# Editing a helical minibinder against a CoA-binding domain protein

The starting design was an 85-residue helical minibinder modelled against a CoA-binding domain-containing protein from Sphaerotilus hippei.

Starting binder: SASLRRARRRYRREARRYRGDLRAALRVARTYAEALSYVASDIQFGRQQGIEPDEEDEEEERVLLEAEVEAREQLLALAARLRAQ

Target: MPRTVAVVGLSDRASRPSHRVATYLREAGWTVVPVHPLLQTWEGLPCWPDLDQVPVPIDVVDVFRRTEDVLPVARAAVRIGARCLWQQQGVVNTEADRLARAAGLLSVMDRCLLVDHARRLA

The two are predicted to dock like this:
């Protein structure tokens, strides 16, 4: 049940989907690891500049990036041994999906982790 | 955002402190370029979900673009000075 999620493409603006999803997961008991190249903190949590610098094991890499920006994130998810690559709603990079699956990761495209998690608990 | 403005100010101080250091200048330029790419992603992702950019989004993009341009220009100027030596 408890999971560790790295949120790649996380915004510090509360109105953004990445912020709302990360906040939801944190309140639901997930360990949230914010990833952003410039922010140093997010909602009081340490923010890491890329996946390679995250100092803890990651279960899910949750991707809020443009389709053309997803593949490097998928490569990093494989490199760090994540269990799942999750491409958020509106994010569909089939090359990233194939790369993750070929490396043995669970791979999801075009779904909102908040919605799927909330549905599972209902 | 206040967090991004604070980070930008910090990197400006770092760049001034390490002027003449090509690796530091490159690091600053790369960081701003990547941050700008994140803002572009965030805006595009929002549009795909029916959320248009607002004035704060546009300000963030503009601030980061200005920072990226400045960092790139400082990097190129440093590289030109080193080649002339």
């Amino acid at each position: 049940m408890p999971r560790t999620v790295a949120v790649v493409g996380l915004s510090d603006r509360a109105s953004r989907p990445s912020h709302r999803v990360a906040t939801y997961l944190r309140e639901a008991g997930w360990t949230v690891v914010p990833v952003h190249p410039l922010l140093q903190t997010w909602e009081g949590l340490p923010c890491w500049p890329d996946l390679d610098q995250v100092p803890v094991p990651i279960d899910v890499v949750d991707v809020f990036r443009r389709t053309e920006d997803v593949l490097p994130v998928a490569r990093a998810a494989v490199r760090i041994g994540a269990r799942c690559l999750w491409q958020q709603q509106g994010v569909v990079n089939t090359e990233a999906d194939r790369l993750a699956r070929a490396a043995g990761l669970l791979s999801v495209m075009d779904r909102c982790l908040l919605v799927d998690h909330a549905r599972r608990l209902a | 955002s206040a967090s991004l403005r604070r980070a930008r100010r910090r990197y400006r101080r770092e760049a001034r402190r390490y002027r003449g250091d090509l690796r530091a200048a490159l690091r600053v330029a790369r960081t701003y370029a990547e941050a700008l790419s994140y803002v572009a992603s965030d805006i595009q992702f929002g549009r795909q979900q029916g959320i248009e950019p607002d004035e704060e989004d546009e300000e963030e993009e503009r601030v980061l673009l200005e920072a990226e341009v400045e960092a790139r220009e400082q990097l190129l100027a440093l590289a030109a000075r080193l080649r002339a030596q």

Binder helix 2 formed most of the interface, setting Y38, S41 and F45 against the target's F64–R66 loop and D42 against target R16. Helix 1 rested on target L38, while acidic residues in and just before helix 3 faced target R13 and R16. All structures and effects on binding described here were computed rather than measured.

## R10->Y + D42->E

Binder R10 lay against target Q40, and D42 formed a salt bridge with target R16. The calculation rated the variant about level with the start, which remained the current lead. Y10 made no lasting contact, while E42 touched target S11 and kept the bridge, probably preserving what mattered.

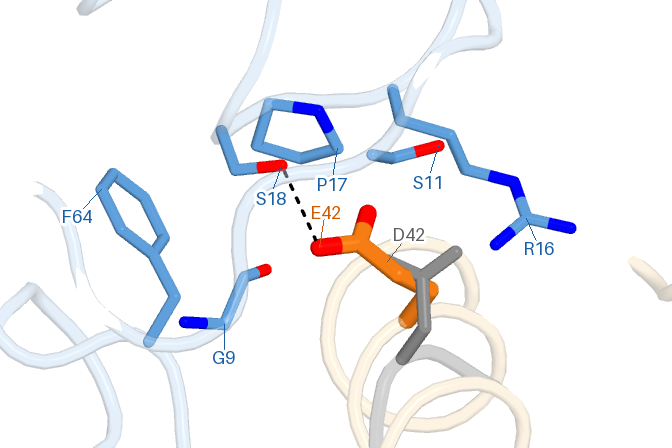
D42->E near target S11, R16 and P17, with the old side chain gray, the new one orange and target residues blue. Only one of the repeated predictions is pictured each time, with dashes for its possible hydrogen bonds; the description keeps to bonds found in a majority of the models.

## S3->R + Q49->E

Binder S3 in helix 1 grazed target D12 and L39, and Q49 in helix 2 rested on target P17. The modelled interaction got stronger, and both edits were carried forward. R3 found no steady partner, but E49 kept the proline contact and added a salt bridge to target R20, the likelier source of the gain.

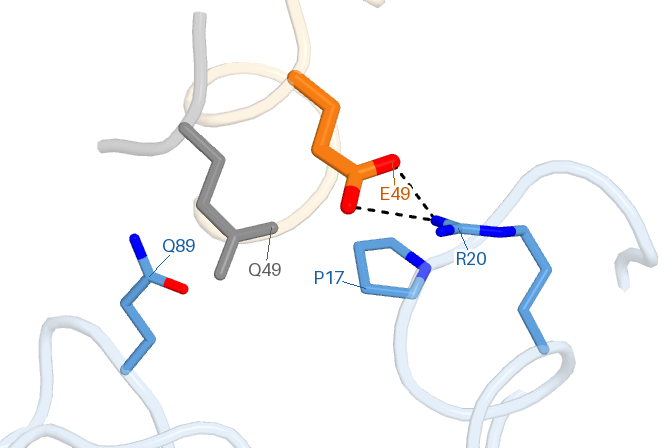
Q49->E beside target P17, R20 and Q89.

## E34->M + E49->M

Binder E34 touched target P37, and E49 paired with target R20. The two methionines were computed to be unfavorable. Each still met its neighboring target proline, but neutral M49 could not form the salt bridge, suggesting that nonpolar contact was a poor substitute for charge.

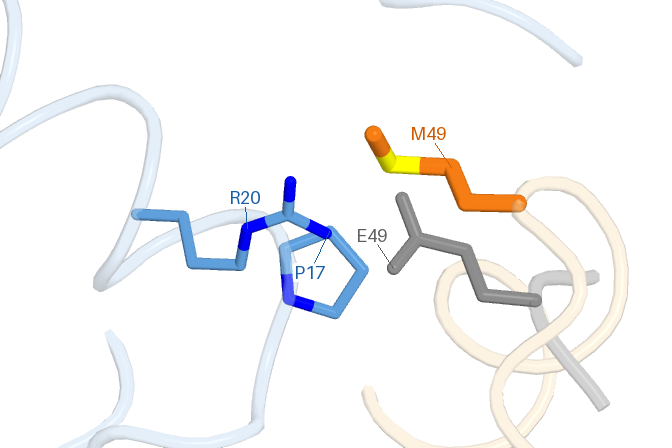
E49->M with target P17 and R20.

## Y38->F + D42->M

Binder Y38 nestled among target G9, H36, P37 and R65, hydrogen-bonding to the arginine. D42 bonded to target S11 and R16. The calculation disfavored this variant. Both replacements stayed in contact but lacked those polar bonds, and either residue's loss could account for the result.

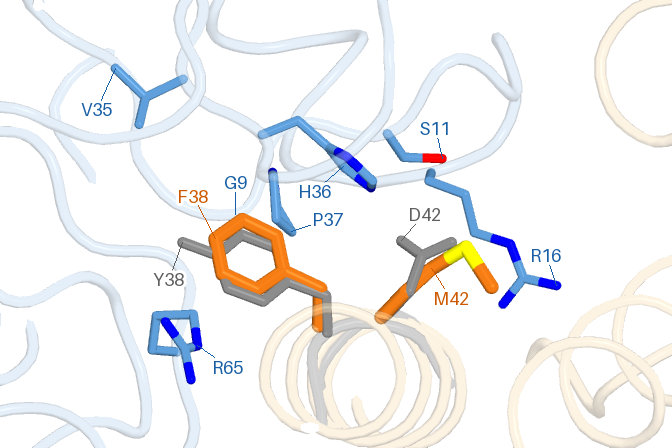
Y38->F + D42->M among target S11, R16, H36, P37 and R65.

## E34->S + S41->K

Binder E34 contacted target P37, while S41 sat against target R65 and hydrogen-bonded to the R66 backbone. The pair was computed to be strongly unfavorable. The binder could no longer be placed reliably. A long, positive lysine may fit poorly beside two arginines, though its effect was not isolated.

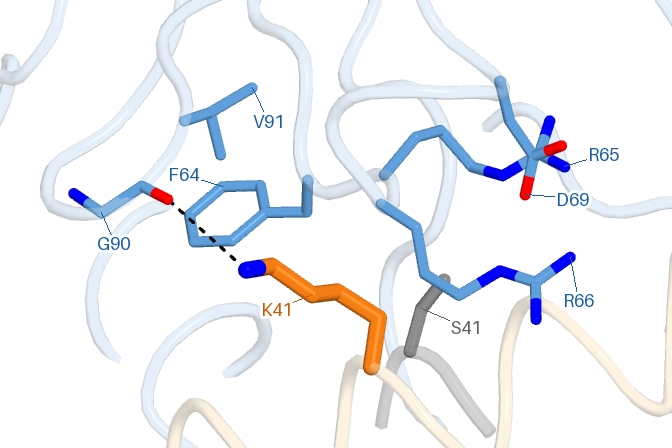
S41->K near target R65, R66 and D69.

## F45->Y + I51->L

Binder F45 lay against target P17, F64, R65 and V91, and loop residue I51 against target S15. The modelled interaction weakened. Y45 gained a hydrogen bond to the target R65 backbone, while L51 only brushed S15. Placing a hydroxyl in a largely nonpolar patch, or loosening the loop contact, may have outweighed the new bond.

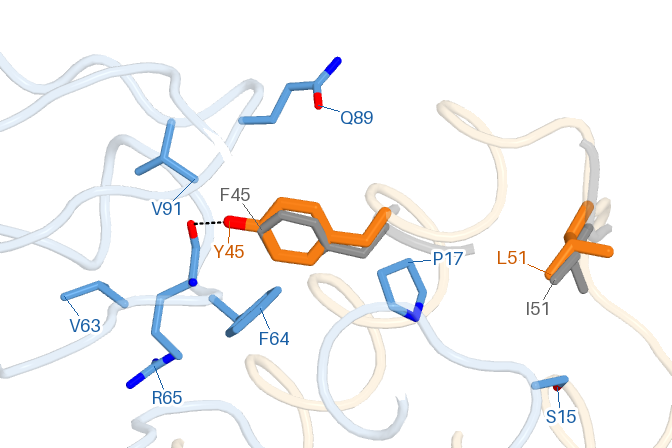
F45->Y + I51->L with target S15, P17, F64, R65 and V91.

## E49->Y + I51->V

Binder E49 bridged to target R20, and I51 touched target S15. These edits were disfavored by the calculation. Y49 retained only target P17, and the smaller V51 skimmed target S15 and R16. Losing the charge pair was again a plausible cost.

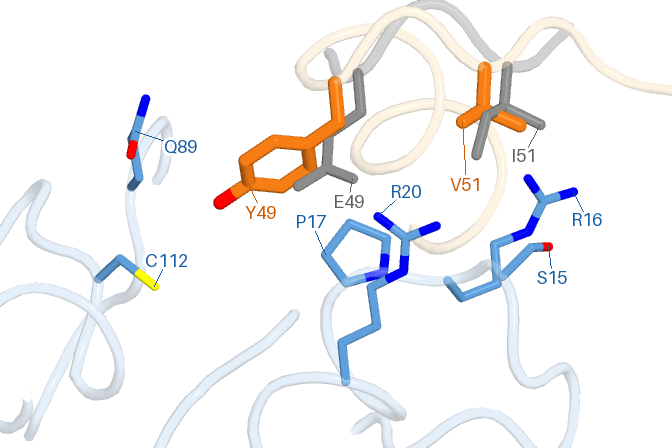
E49->Y + I51->V near target S15, R16, P17 and R20.

## A40->M + D42->E

Binder A40 touched target R66, and D42 engaged target S11 and R16. The variant was computed to be unfavorable. M40 still met R66 and E42 still bonded to S11, but the R16 salt bridge was gone. The longer acid may have been harder to position in this setting.

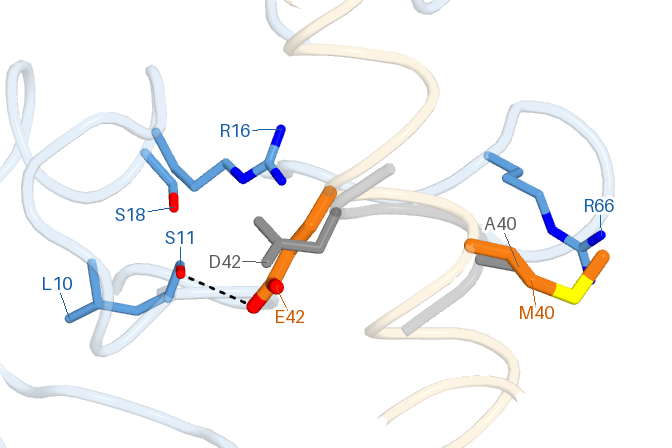
A40->M + D42->E with target S11, R16 and R66.

## E34->D + D42->E

Binder E34 rested on target P37, and D42 paired with target R16. Exchanging the acids made the modelled interaction weaker. D34 kept its contact, and E42 hydrogen-bonded to target S11 and R16 without a salt bridge. Glutamate at 42 had thus been tolerated only when that bridge survived, suggesting that geometry mattered as well as charge.

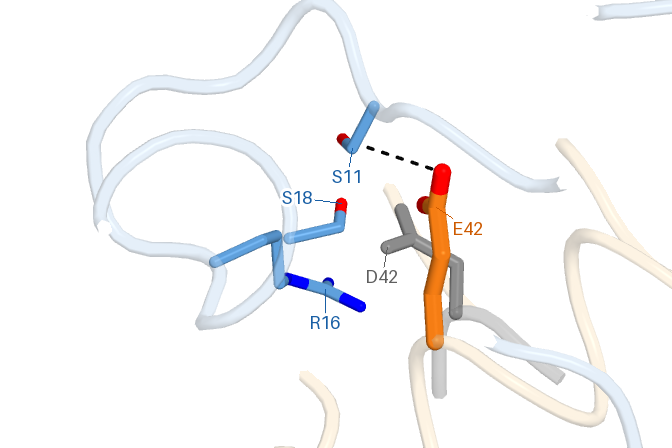
D42->E beside target S11, R16 and S18.

## S41->D + F45->V

Binder S41 bonded to the target R66 backbone, and F45 covered the patch around target F64 and V91. The calculation heavily disfavored the variant. No dependable binding arrangement emerged. Valine may have underfilled the patch, or aspartate may have suited the serine site poorly despite the nearby arginines.

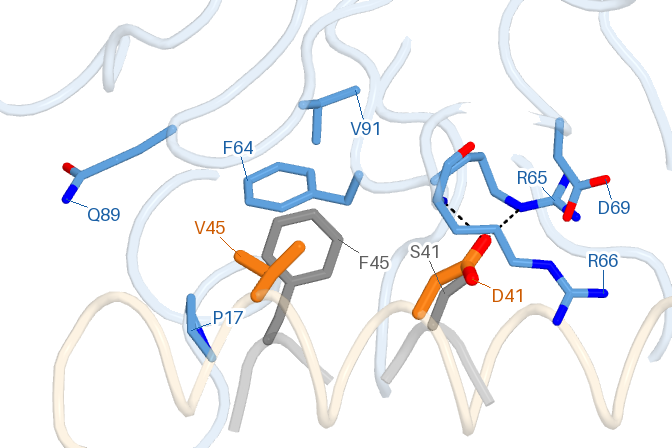
S41->D + F45->V among target F64, R65, R66 and V91.

## Y32->K + D54->G

Binder Y32 leaned on target L38, and loop residue D54 paired with target R13. The modelled interaction was essentially unchanged, so the current lead stayed. Neither replacement held a target contact, but binder E60 picked up a salt bridge to R13, perhaps compensating.

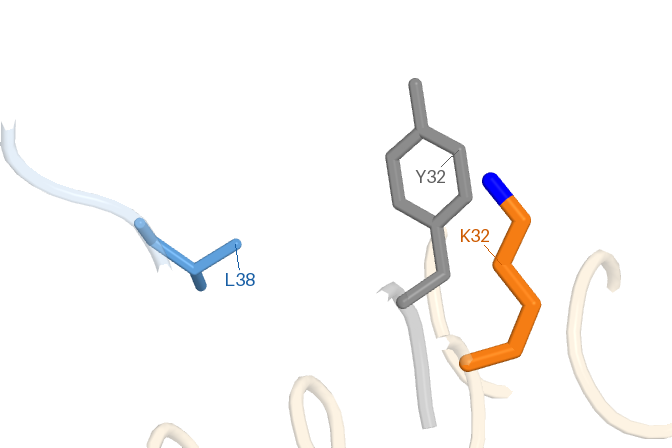
Y32->K beside target L38.

## D54->S + D57->R

Binder D54 bridged to target R13, and D57 in helix 3 to both R13 and R16. This combination was computed to be unfavorable. S54 lost contact, and R57 put a positive charge near R13. Since removing D54 had been tolerated before, the charge reversal was the likelier cause.

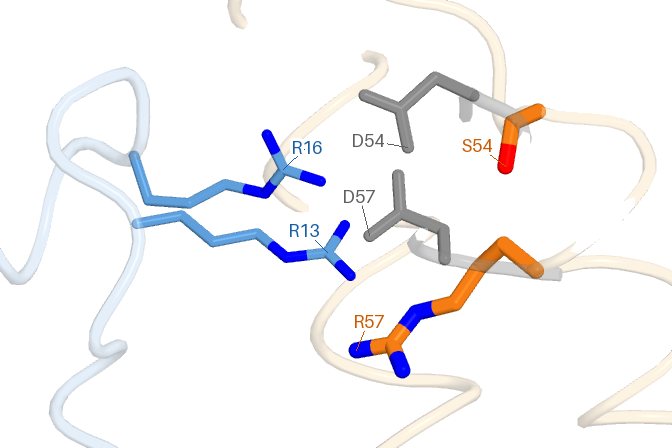
D54->S + D57->R with target R13 and R16.

## T31->E + S37->G

In binder helix 2, T31 touched target L38 and S37 hydrogen-bonded to target R65. The variant was strongly favored by the calculation and became the current lead. E31 had no stable partner, and G37 only grazed target R65 and R66. Elsewhere, binder R3 gained a salt bridge to target D12 and A7 regained target L38, while binder Y32, E34 and D54 lost contacts. Glycine may have let the helix settle differently, but the contacts did not explain so large a gain.

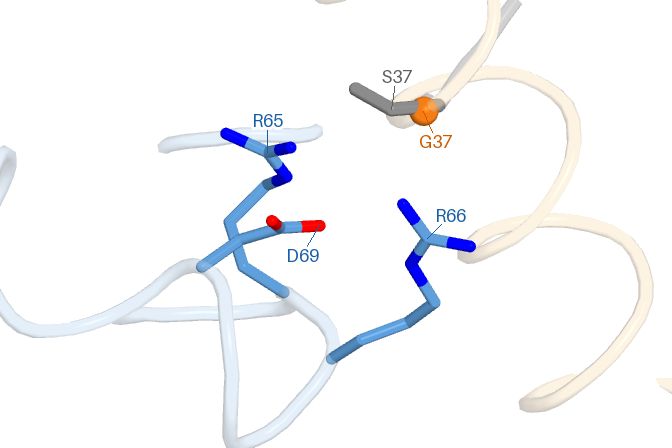
S37->G near target R65, R66 and D69.

## A35->I + Q44->R

Binder A35 sat against target P37 and L38, while Q44 scarcely reached target R66. The modelled interaction got weaker. I35 kept both contacts and R44 bonded to the target G90 backbone, but binder E56 lost its bridge to target R13. The larger side chains may have shifted the binder.

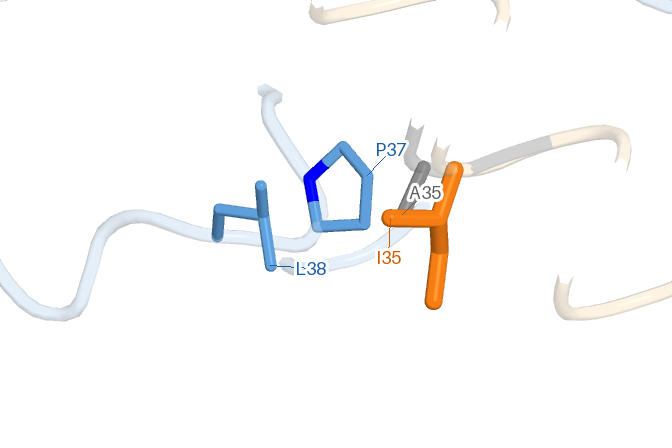
A35->I with target P37 and L38.

## Q44->R + E60->L

Binder Q44 lightly touched target R66, and E60 in helix 3 paired with target R13. The calculation disfavored these edits. R44 merely brushed target R66 and T67, and L60 target L38. Binder E56 also let go of R13, although D54 regained it. Poorer pairing with R13, or added positive charge near R66, could have been responsible.

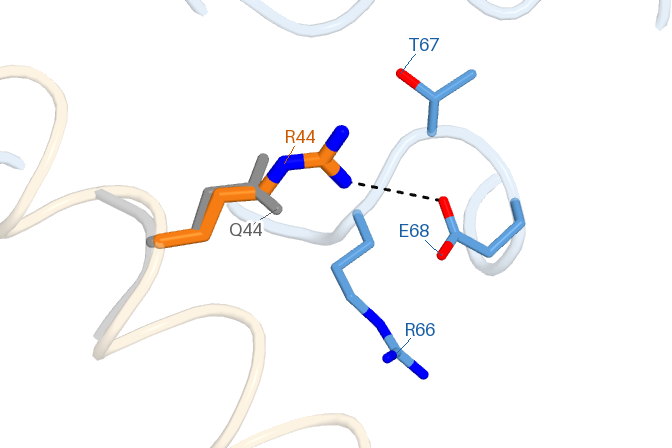
Q44->R beside target R66, T67 and E68.

## V39->K + D54->L

Binder V39 made glancing contact with target L38, and D54 had no steady partner in the current lead. The result was computed to be highly unfavorable. The binder's placement became uncertain, leaving no contacts to interpret. Lysine might have disturbed the binder's own helix packing, though the leucine could also have contributed.

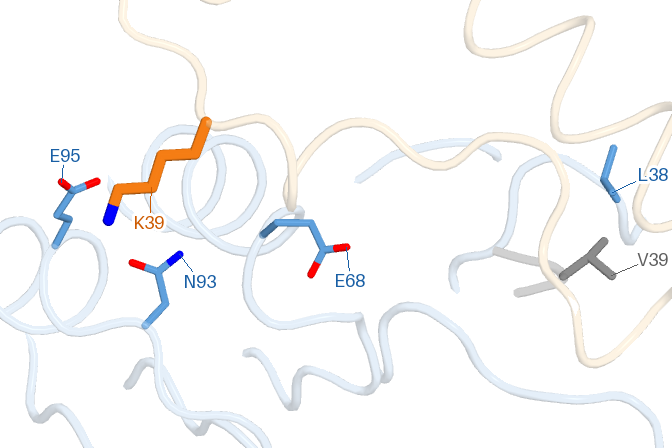
V39->K laid onto the earlier design's pose, with target L38, E68, N93 and E95.

## The final design and what the target wants

The best design carried S3->R + T31->E + S37->G + Q49->E. It was strongly favored over the start, with a confidently predicted interface.

Final binder: SARLRRARRRYRREARRYRGDLRAALRVAREYAEALGYVASDIQFGRQEGIEPDEEDEEEERVLLEAEVEAREQLLALAARLRAQ

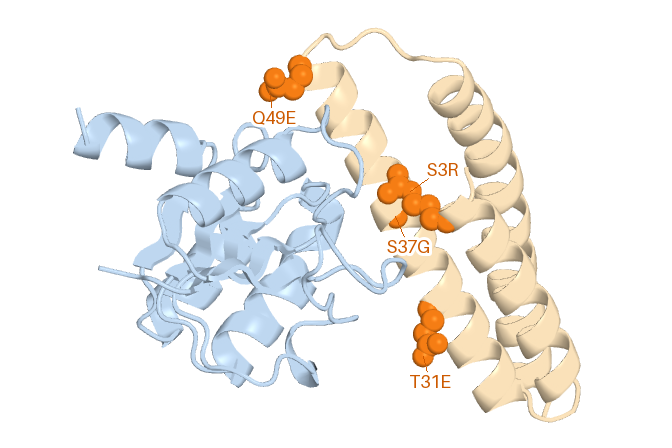
The final complex, with the target pale blue, the binder pale orange and side chains that differ from the start as orange spheres.

The predictions favored a helix 2 that combined snug packing with well-placed polar groups. That meant tyrosine at binder position 38 against target P37 and R65, a small serine at 41 for the target R66 backbone, and phenylalanine at 45 on target F64 and V91. Glycine at 37 and glutamate at 31 were favored as a pair.

Around this core, the predictions favored acids facing the target's arginines: binder D42 for R16, E49 for R20, D57 for R13 and R16, and E56 and E60 for R13. They generally disfavored variants that broke these pairs, put a charge at binder 39 or 41, or placed arginine at 44 or 57. Because edits always came in twos, each single-position preference remains an inference.